# Designing an antibody Fv against ClpS

The target is ClpS, the ATP-dependent Clp protease adaptor from Canibacter zhoujuaniae. The site is mostly helical, with a loop that carries both acidic and aromatic side chains and a neighboring hydrophobic patch.

Target sequence: MSGAAGKQWQVVMHNCPVLVYGYVFSVLLELTEFTRKEITGFVNEAHNFGSCELYTGDKEQAWLLAERLHGYGIIATLQELP

Starting Fv: VH: QVQLQESGPGLVKPSETLSLTCTVSGGSINLVLNSYGWIRQPPGKGLEWIGSIFLGGRTRYNPSLKSRVTISVDTSKNQFSLKMNSMTAADTAVYYCARIDSPPPGKEPEKPIRYIGYWGQGTLVTVSS VL: QSALTQPPSVSGAPGQRVAISCTGSSAKIGVDTSVHWYQQLPRTAPKLLIYGNSNRPSGVPDRFSGSQSGTSASLVITGLQPEDEADYFCQSKDVDTAHRVFGTGTKVTVL

Predicted structure:
Amino acid sequence: MSGAAGKQWQVVMHNCPVLVYGYVFSVLLELTEFTRKEITGFVNEAHNFGSCELYTGDKEQAWLLAERLHGYGIIATLQELP
Amino acid sequence: QVQLQESGPGLVKPSETLSLTCTVSGGSINLVLNSYGWIRQPPGKGLEWIGSIFLGGRTRYNPSLKSRVTISVDTSKNQFSLKMNSMTAADTAVYYCARIDSPPPGKEPEKPIRYIGYWGQGTLVTVSS
Amino acid sequence: QSALTQPPSVSGAPGQRVAISCTGSSAKIGVDTSVHWYQQLPRTAPKLLIYGNSNRPSGVPDRFSGSQSGTSASLVITGLQPEDEADYFCQSKDVDTAHRVFGTGTKVTVL
Repeated sequence: MSGAAGKQWQVVMHNCPVLVYGYVFSVLLELTEFTRKEITGFVNEAHNFGSCELYTGDKEQAWLLAERLHGYGIIATLQELP
Repeated sequence: QVQLQESGPGLVKPSETLSLTCTVSGGSINLVLNSYGWIRQPPGKGLEWIGSIFLGGRTRYNPSLKSRVTISVDTSKNQFSLKMNSMTAADTAVYYCARIDSPPPGKEPEKPIRYIGYWGQGTLVTVSS
Repeated sequence: QSALTQPPSVSGAPGQRVAISCTGSSAKIGVDTSVHWYQQLPRTAPKLLIYGNSNRPSGVPDRFSGSQSGTSASLVITGLQPEDEADYFCQSKDVDTAHRVFGTGTKVTVL
């Protein structure tokens, strides 16, 4: 490890101009157990800055979340943390 | 076929801490796909959500219990747990563990819908001196 | 704390129709929420009966149906059978707090 612990990965949600009113909102509301206020914050951050971080964890879990988001048409990428 | 089984003491003294464990079999704990939670039912009364653990190990607790409750997960043992401090007679109830599911992709409504798909059998916890 | 409201009891003869209402604030029942229903037979754990307002899981008879309109949801049992005698709970998630909320419960009695 260098080898001390597993590497952390982020799921980054990107702003998607083609998605309509509240669709991303409703998906996240059910998929992630976040509150309306938390989700509004993520959506606003993605809108204003192009993206937002939704999740940090091990690679398998991050990849699985990204796959779930892609299944609903939400643009998400993985980013390894140093 | 996923199954959930509660374990822990059936009798707790007032002011002590309740500690319950839920063992998951027939499937692995996965906090991205599912959430896991605890529900209680006082004898002859309704169901009360205690809290859940979900994505990233985050927790949500019933506001009326929040100061006394901790939910945790041990994926290596395929278990999740409830600790509830400062127990009183009013906490006497059947305690259920639960898995919160979503329908399979592509066969359900356009957006995900989460519901309690699996319940444990329940364990009665009596708070008595 | 704030439960969804259900009638304490409803009753019907075998073959009749009974309906159970479930009401709450717009944060608990509304356009952004789904209502689920659980059946609890005597001395057993609850079991999923209806999810997402109106969907029946495999194995649930089609005499059970659910709907949602406004801040209200309804479970309907047609062709009431003796084995339907149980407690029924609605459940949703408050979108402002992410807190799961159960209804107060309804005992169905088959006469």

All structures and binding effects here are computed predictions, with no laboratory measurement behind them. Binder residues are labeled VH or VL, and numbering runs sequentially along each chain instead of following an antibody scheme.

At the start, VH V32, L33 and L55 cover the patch around target L64 and L65, while VH P112 sits against target V27, E30, L31 and Y72. Target E33 meets VH S35, VH F54 and VL R100, and target R36 pairs with VL D32 and D96.

## VH L55A and P112Q, VL T97V and R100H

In the prediction, this combination seems not to matter for binding, so the starting design stays. VH A55 keeps target Y55 but gives up T32, F34 and L65. VH Q112 trades the proline's packing for contact with target L29, including a hydrogen bond to its backbone. VL H100 loses the salt bridge to target E33, and VL position 97 remains peripheral. The pose shifts, and new hydrogen bonds from the CDR-H1 backbone to target Q61 may offset the losses.

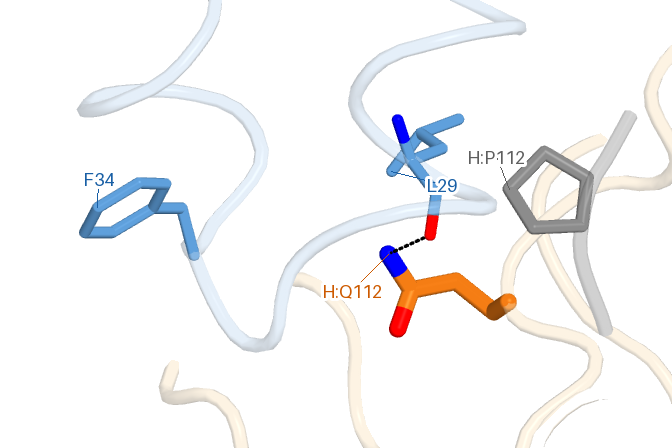
VH P112Q near target L29 and F34, with the old binder laid onto the new pose (old side chain gray, new one orange, target residues blue). Here and below, any dashes link polar atoms that lie close in one sampled model; some don't hold up in repeat predictions, and the text doesn't count them.

## VH P112Y

Carrying VH P112Y, the binder is predicted to bind like the starting design, which is retained. The tyrosine only grazes target E30, abandoning the proline's packing. VH P109 meanwhile settles against target Y23 and V27, suggesting that CDR-H3 can compensate with another residue.

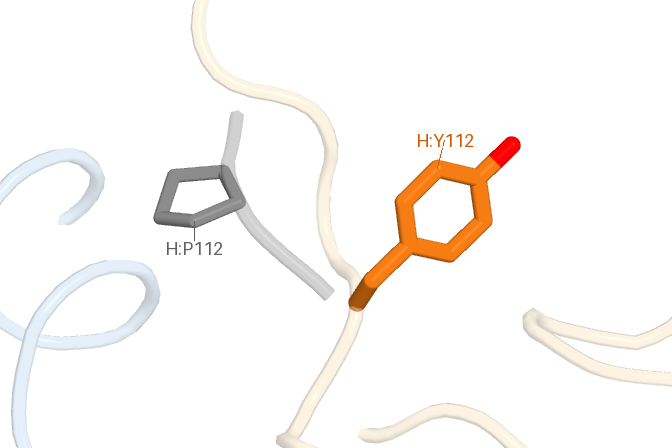
VH P112Y, with the old binder superimposed on the new pose and no target residue near enough to draw.

## VH L33A, S52D and E110L, VL D96F

Swapped into the starting design, these substitutions impair predicted binding and are dropped. VH A33 no longer reaches target L64, VH D52 puts a negative charge beside target E33, and VL F96 loses the salt bridge to target R36. VH position 110 makes only marginal contact either way. Charge repulsion, lost ion pairing and lost packing are all plausible causes, but this mutant cannot separate them.

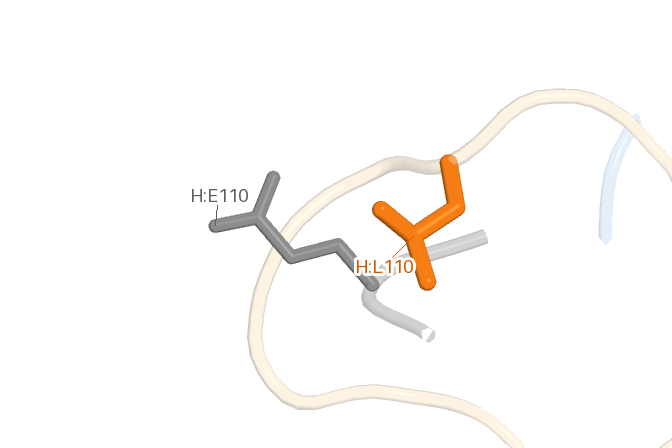
VH E110L, with the old binder overlaid on the new pose and no target residue within drawing distance.

## VL R100K

Following VL R100K, the complex shows essentially unchanged predicted binding, and arginine stays. Lysine preserves the CDR-L3 salt bridge to target E33, so either cation appears to suit this spot.

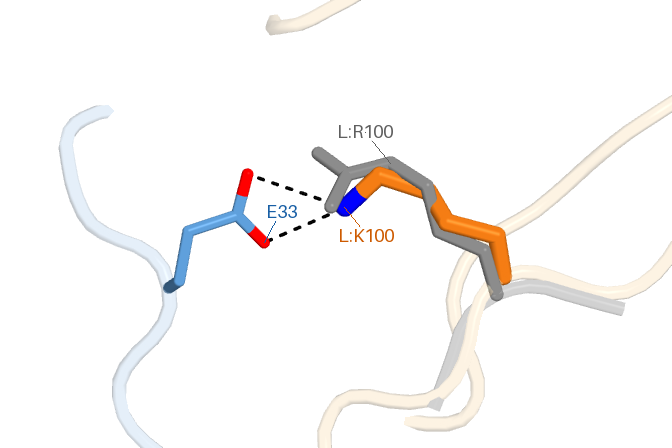
VL R100K beside target E33.

## VH L55M

VH L55M seems to make little difference to modelled binding and is not kept. In CDR-H2, methionine lies against target T32, F34, Y55 and L65 just as leucine does, as one might expect of a similarly sized hydrophobic side chain.

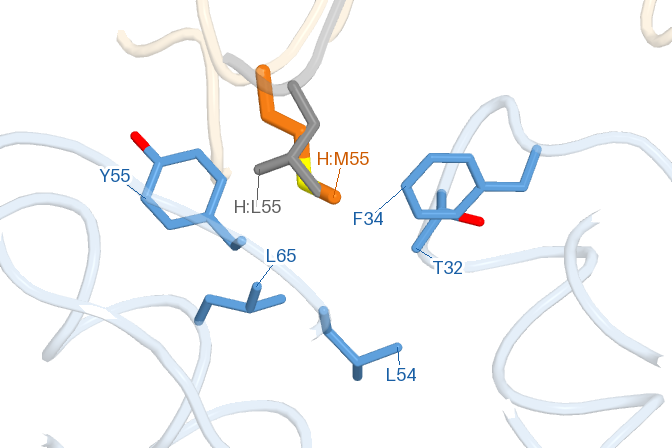
VH L55M among target T32, F34, L54, Y55 and L65.

## VH V32L, P112K and R114S, VL S34P

With these substitutions, the binder is predicted to bind far worse than the starting design, and none is kept. Beforehand, VH V32 rests on target Q61, L64 and L65, VH P112 covers the surface around target V27, and VH R114 hydrogen-bonds to the backbone of target E30 and L31. VL S34 has no stable contact. The mutant cannot be placed reliably on the target, so there are no new contacts to explain the loss.

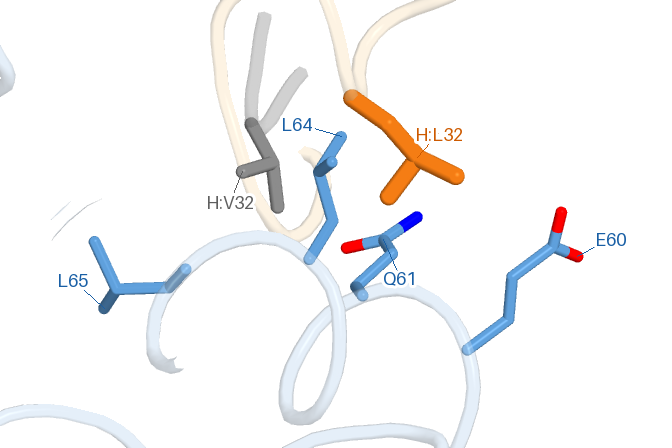
VH V32L with target E60, Q61, L64 and L65.

## VL S34N

Placed in the starting design, VL S34N boosts predicted binding and is carried forward. Where serine makes no lasting contact, this CDR-L1 asparagine hydrogen-bonds to target E30. The longer amide probably supplies reach that the hydroxyl lacks, and the gain comes even though VH L33 slips off target L64.

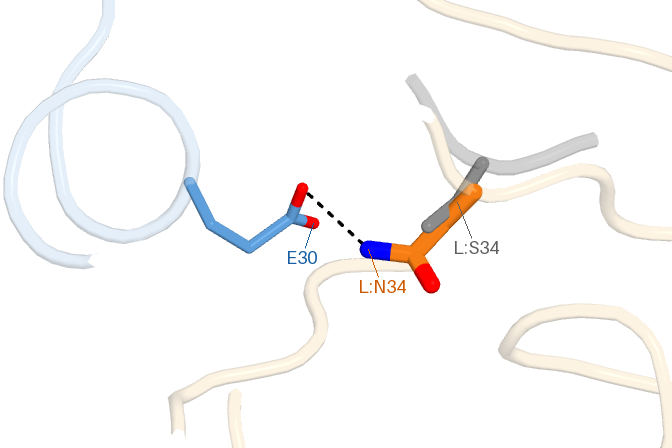
VL S34N beside target E30.

## VL V95I

After VL V95I, the complex shows improved predicted binding, making this the best design so far. The CDR-L3 valine holds target R36 through a backbone-to-backbone hydrogen bond, whereas isoleucine nestles against target F25, L29 and R36. The extra carbon plausibly fills this largely nonpolar spot better. VH L33 also regains target L64.

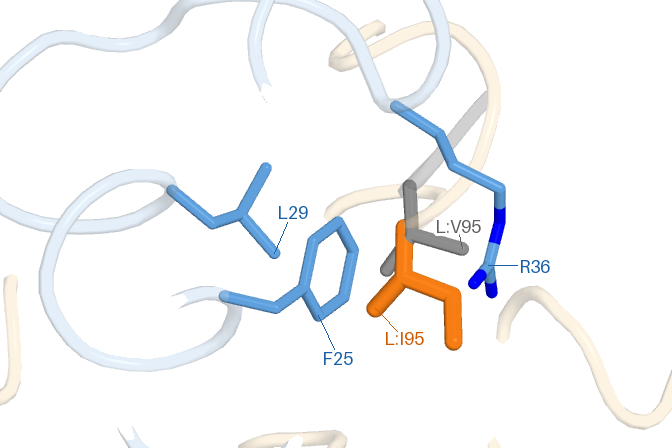
VL V95I with target F25, L29 and R36.

## VH L33A, S35A, E110K and P112G

This set seems to hurt predicted binding severely and is discarded. VH A33 loses target L64, VH A35 cannot offer serine's hydrogen bond to target E33, and VH G112 merely brushes the surface that proline covers. VH K110 loses what little contact the glutamate has. Trimming several side chains at once probably removes too much interface, and glycine may also loosen CDR-H3.

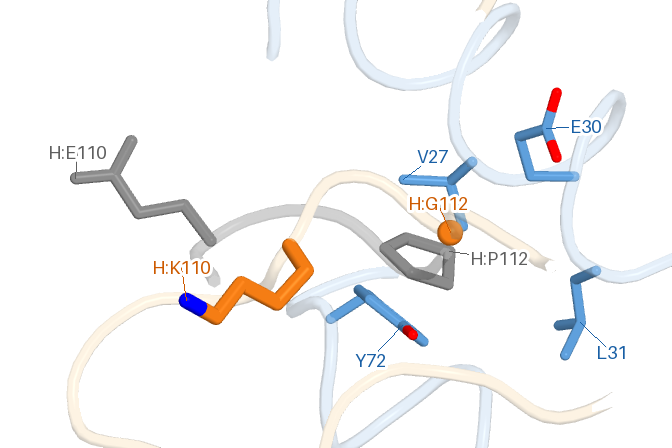
VH P112G and E110K with target V27, E30, L31 and Y72.

## VH L33F

Carrying VH L33F, the binder is expected to bind worse than the best design so far, so leucine stays. The ring keeps target L64 and leans on target R68, replacing a backbone hydrogen bond to that arginine. Farther away, VH L55 loses target T32 and VL I95 loses target F25, although other contacts form. The bulkier residue may nudge the Fv into a poorer fit.

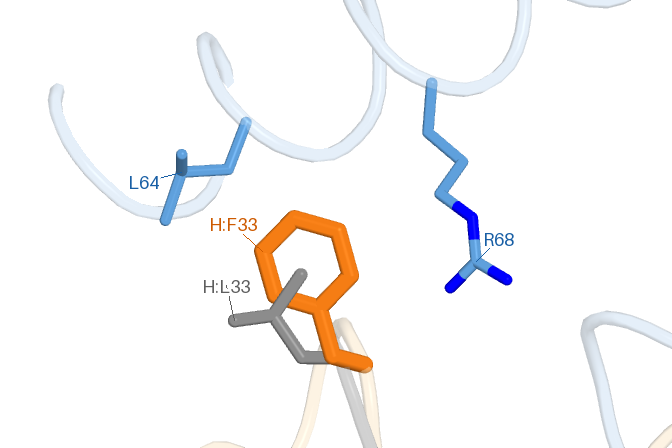
VH L33F next to target L64 and R68.

## VH G57R, P109K and R114S, VL A98S

Introduced into the best design so far, these substitutions strengthen predicted binding, and all are carried forward. VH S114 gives up the arginine's salt bridge to target E33 and its contacts with target L31. In return it hydrogen-bonds to the side chain as well as the backbone of target E30, and no longer holds a positive charge near target R68.

VL S98 exchanges the alanine's contact with target T35 for hydrogen bonds to the backbone of target E33 and F34. VH R57, like the glycine, has no steady partner, and VH K109 only skims the target. The serines look like the likeliest contributors, but neither is tested alone.

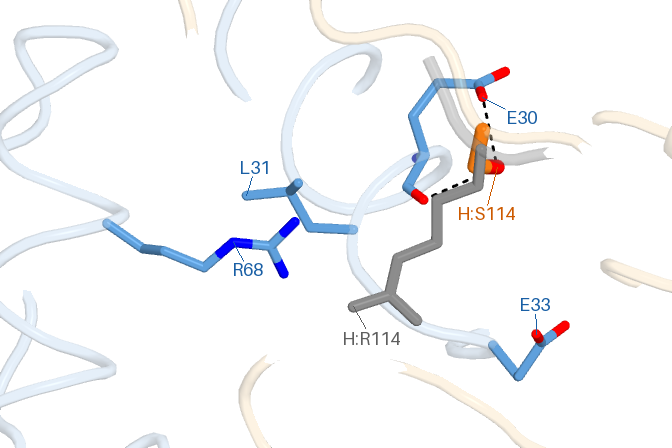
VH R114S with target E30, L31, E33 and R68.

## VH R58Y

Following VH R58Y, the complex shows weaker predicted binding, and arginine is retained. Both side chains lie against target F34 from CDR-H2, so the local contacts do not explain the result. Losing a positive charge near the target's acidic residues is one possibility.

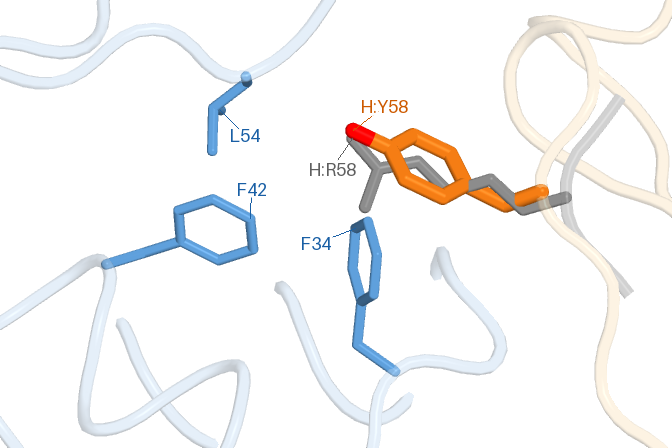
VH R58Y with target F34, F42 and L54.

## VH N30S, L33Y and S102R, VL S98R

This mutant seems to do major damage to modelled binding and is set aside. VH S30 stays peripheral, while VH Y33 adds contact with target R68, much as phenylalanine does. VH R102 turns a glancing contact into hydrogen bonds and a salt bridge to target E33. VL R98 reaches target L29 and T35 but loses the serine's bond to the target E33 backbone. Despite the new contacts, these larger residues may crowd the interface, since VH V32, F54 and S114 all lose interactions.

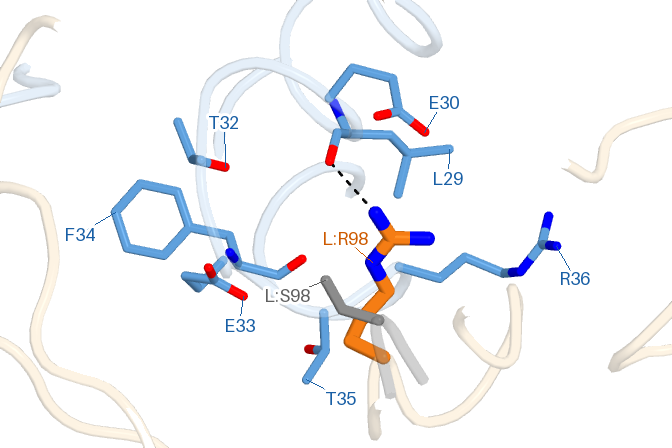
VL S98R with target L29, E30, T32, E33, F34, T35 and R36.

## VL S98H

With VL S98H, the binder is predicted to bind far worse than the best design so far, so serine stays. Histidine spreads across target L29, E33, F34 and T35, and bonds to the backbone of target T32 in place of E33. Target E33 also loses its hydrogen bond from VH S35 and its salt bridge with VL K93. A large residue here apparently disrupts the polar network, which would also fit the preceding arginine mutant.

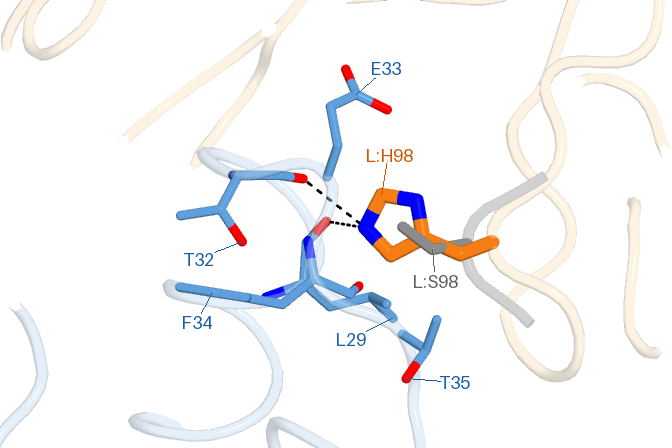
VL S98H with target L29, T32, E33, F34 and T35.

## VH L55N, G56H and I113Y, VL D94S

Swapped into the best design so far, this group sharply impairs computed binding and is not adopted. VH N55 keeps target Y55 but loses L65, and VH H56 presses on target Y55, which the glycine only grazes. VH position 113 stays marginal, and VL position 94 has no stable contact either way. VH F54 also loses target T32 and F34. A polar residue on the hydrophobic patch or an altered CDR-H2 turn could be responsible. Lost leucine packing alone is a weaker explanation, given the neutral mutant containing VH L55A.

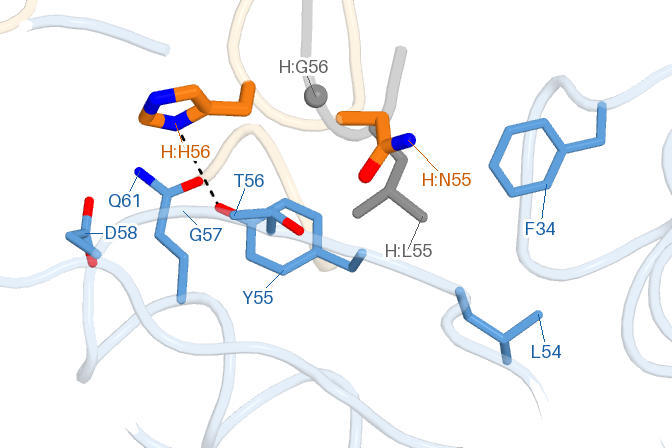
VH L55N and G56H with target F34, L54, Y55, T56, G57, D58 and Q61.

## The final design

The best design overall carries VH G57R, P109K and R114S with VL S34N, V95I and A98S. It is predicted to bind far better than the start, and its interface is modelled with confidence.

Final Fv: VH: QVQLQESGPGLVKPSETLSLTCTVSGGSINLVLNSYGWIRQPPGKGLEWIGSIFLGRRTRYNPSLKSRVTISVDTSKNQFSLKMNSMTAADTAVYYCARIDSPPPGKEKEKPISYIGYWGQGTLVTVSS VL: QSALTQPPSVSGAPGQRVAISCTGSSAKIGVDTNVHWYQQLPRTAPKLLIYGNSNRPSGVPDRFSGSQSGTSASLVITGLQPEDEADYFCQSKDIDTSHRVFGTGTKVTVL

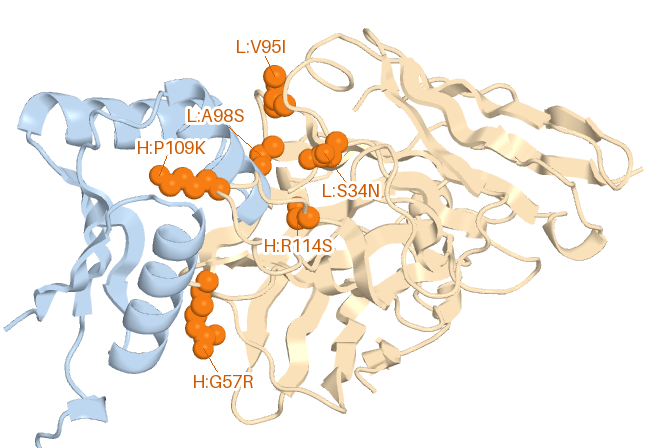
The whole final complex, with the target pale blue, the binder pale orange and side chains that differ from the start as orange spheres.

## What this target wants from a binder

The predictions favor compact hydrogen-bonding residues along the target stretch from E30 to F34. VL N34 and VH S114 engage target E30, and VL S98 binds the loop backbone, although the serines' benefit is seen only within a group. Target E33 is surrounded by VH S35, VL K93 and VL R100, where lysine also serves. Complementary charges complete this region, with VH R60 at target E38 and VL D96 at target R36.

On the nonpolar surfaces, the predictions favor medium aliphatic side chains: isoleucine at VL 95 against target L29, and valine at VH 32, leucine at VH 33 and leucine or methionine at VH 55 around target L64 and L65. VH F54 covers the target loop. VH P112 packs broadly, yet tyrosine is tolerated there.

The clearest things to avoid are histidine at VL 98, phenylalanine at VH 33 and tyrosine at VH 58, each of which lowers predicted binding alone. Combined mutants also argue, less directly, against an acid beside target E33, arginine at VL 98 and stripping several contact residues together. Across this site, the predictions favor side chains that fit without disturbing their neighbors over ones that simply touch more of the target.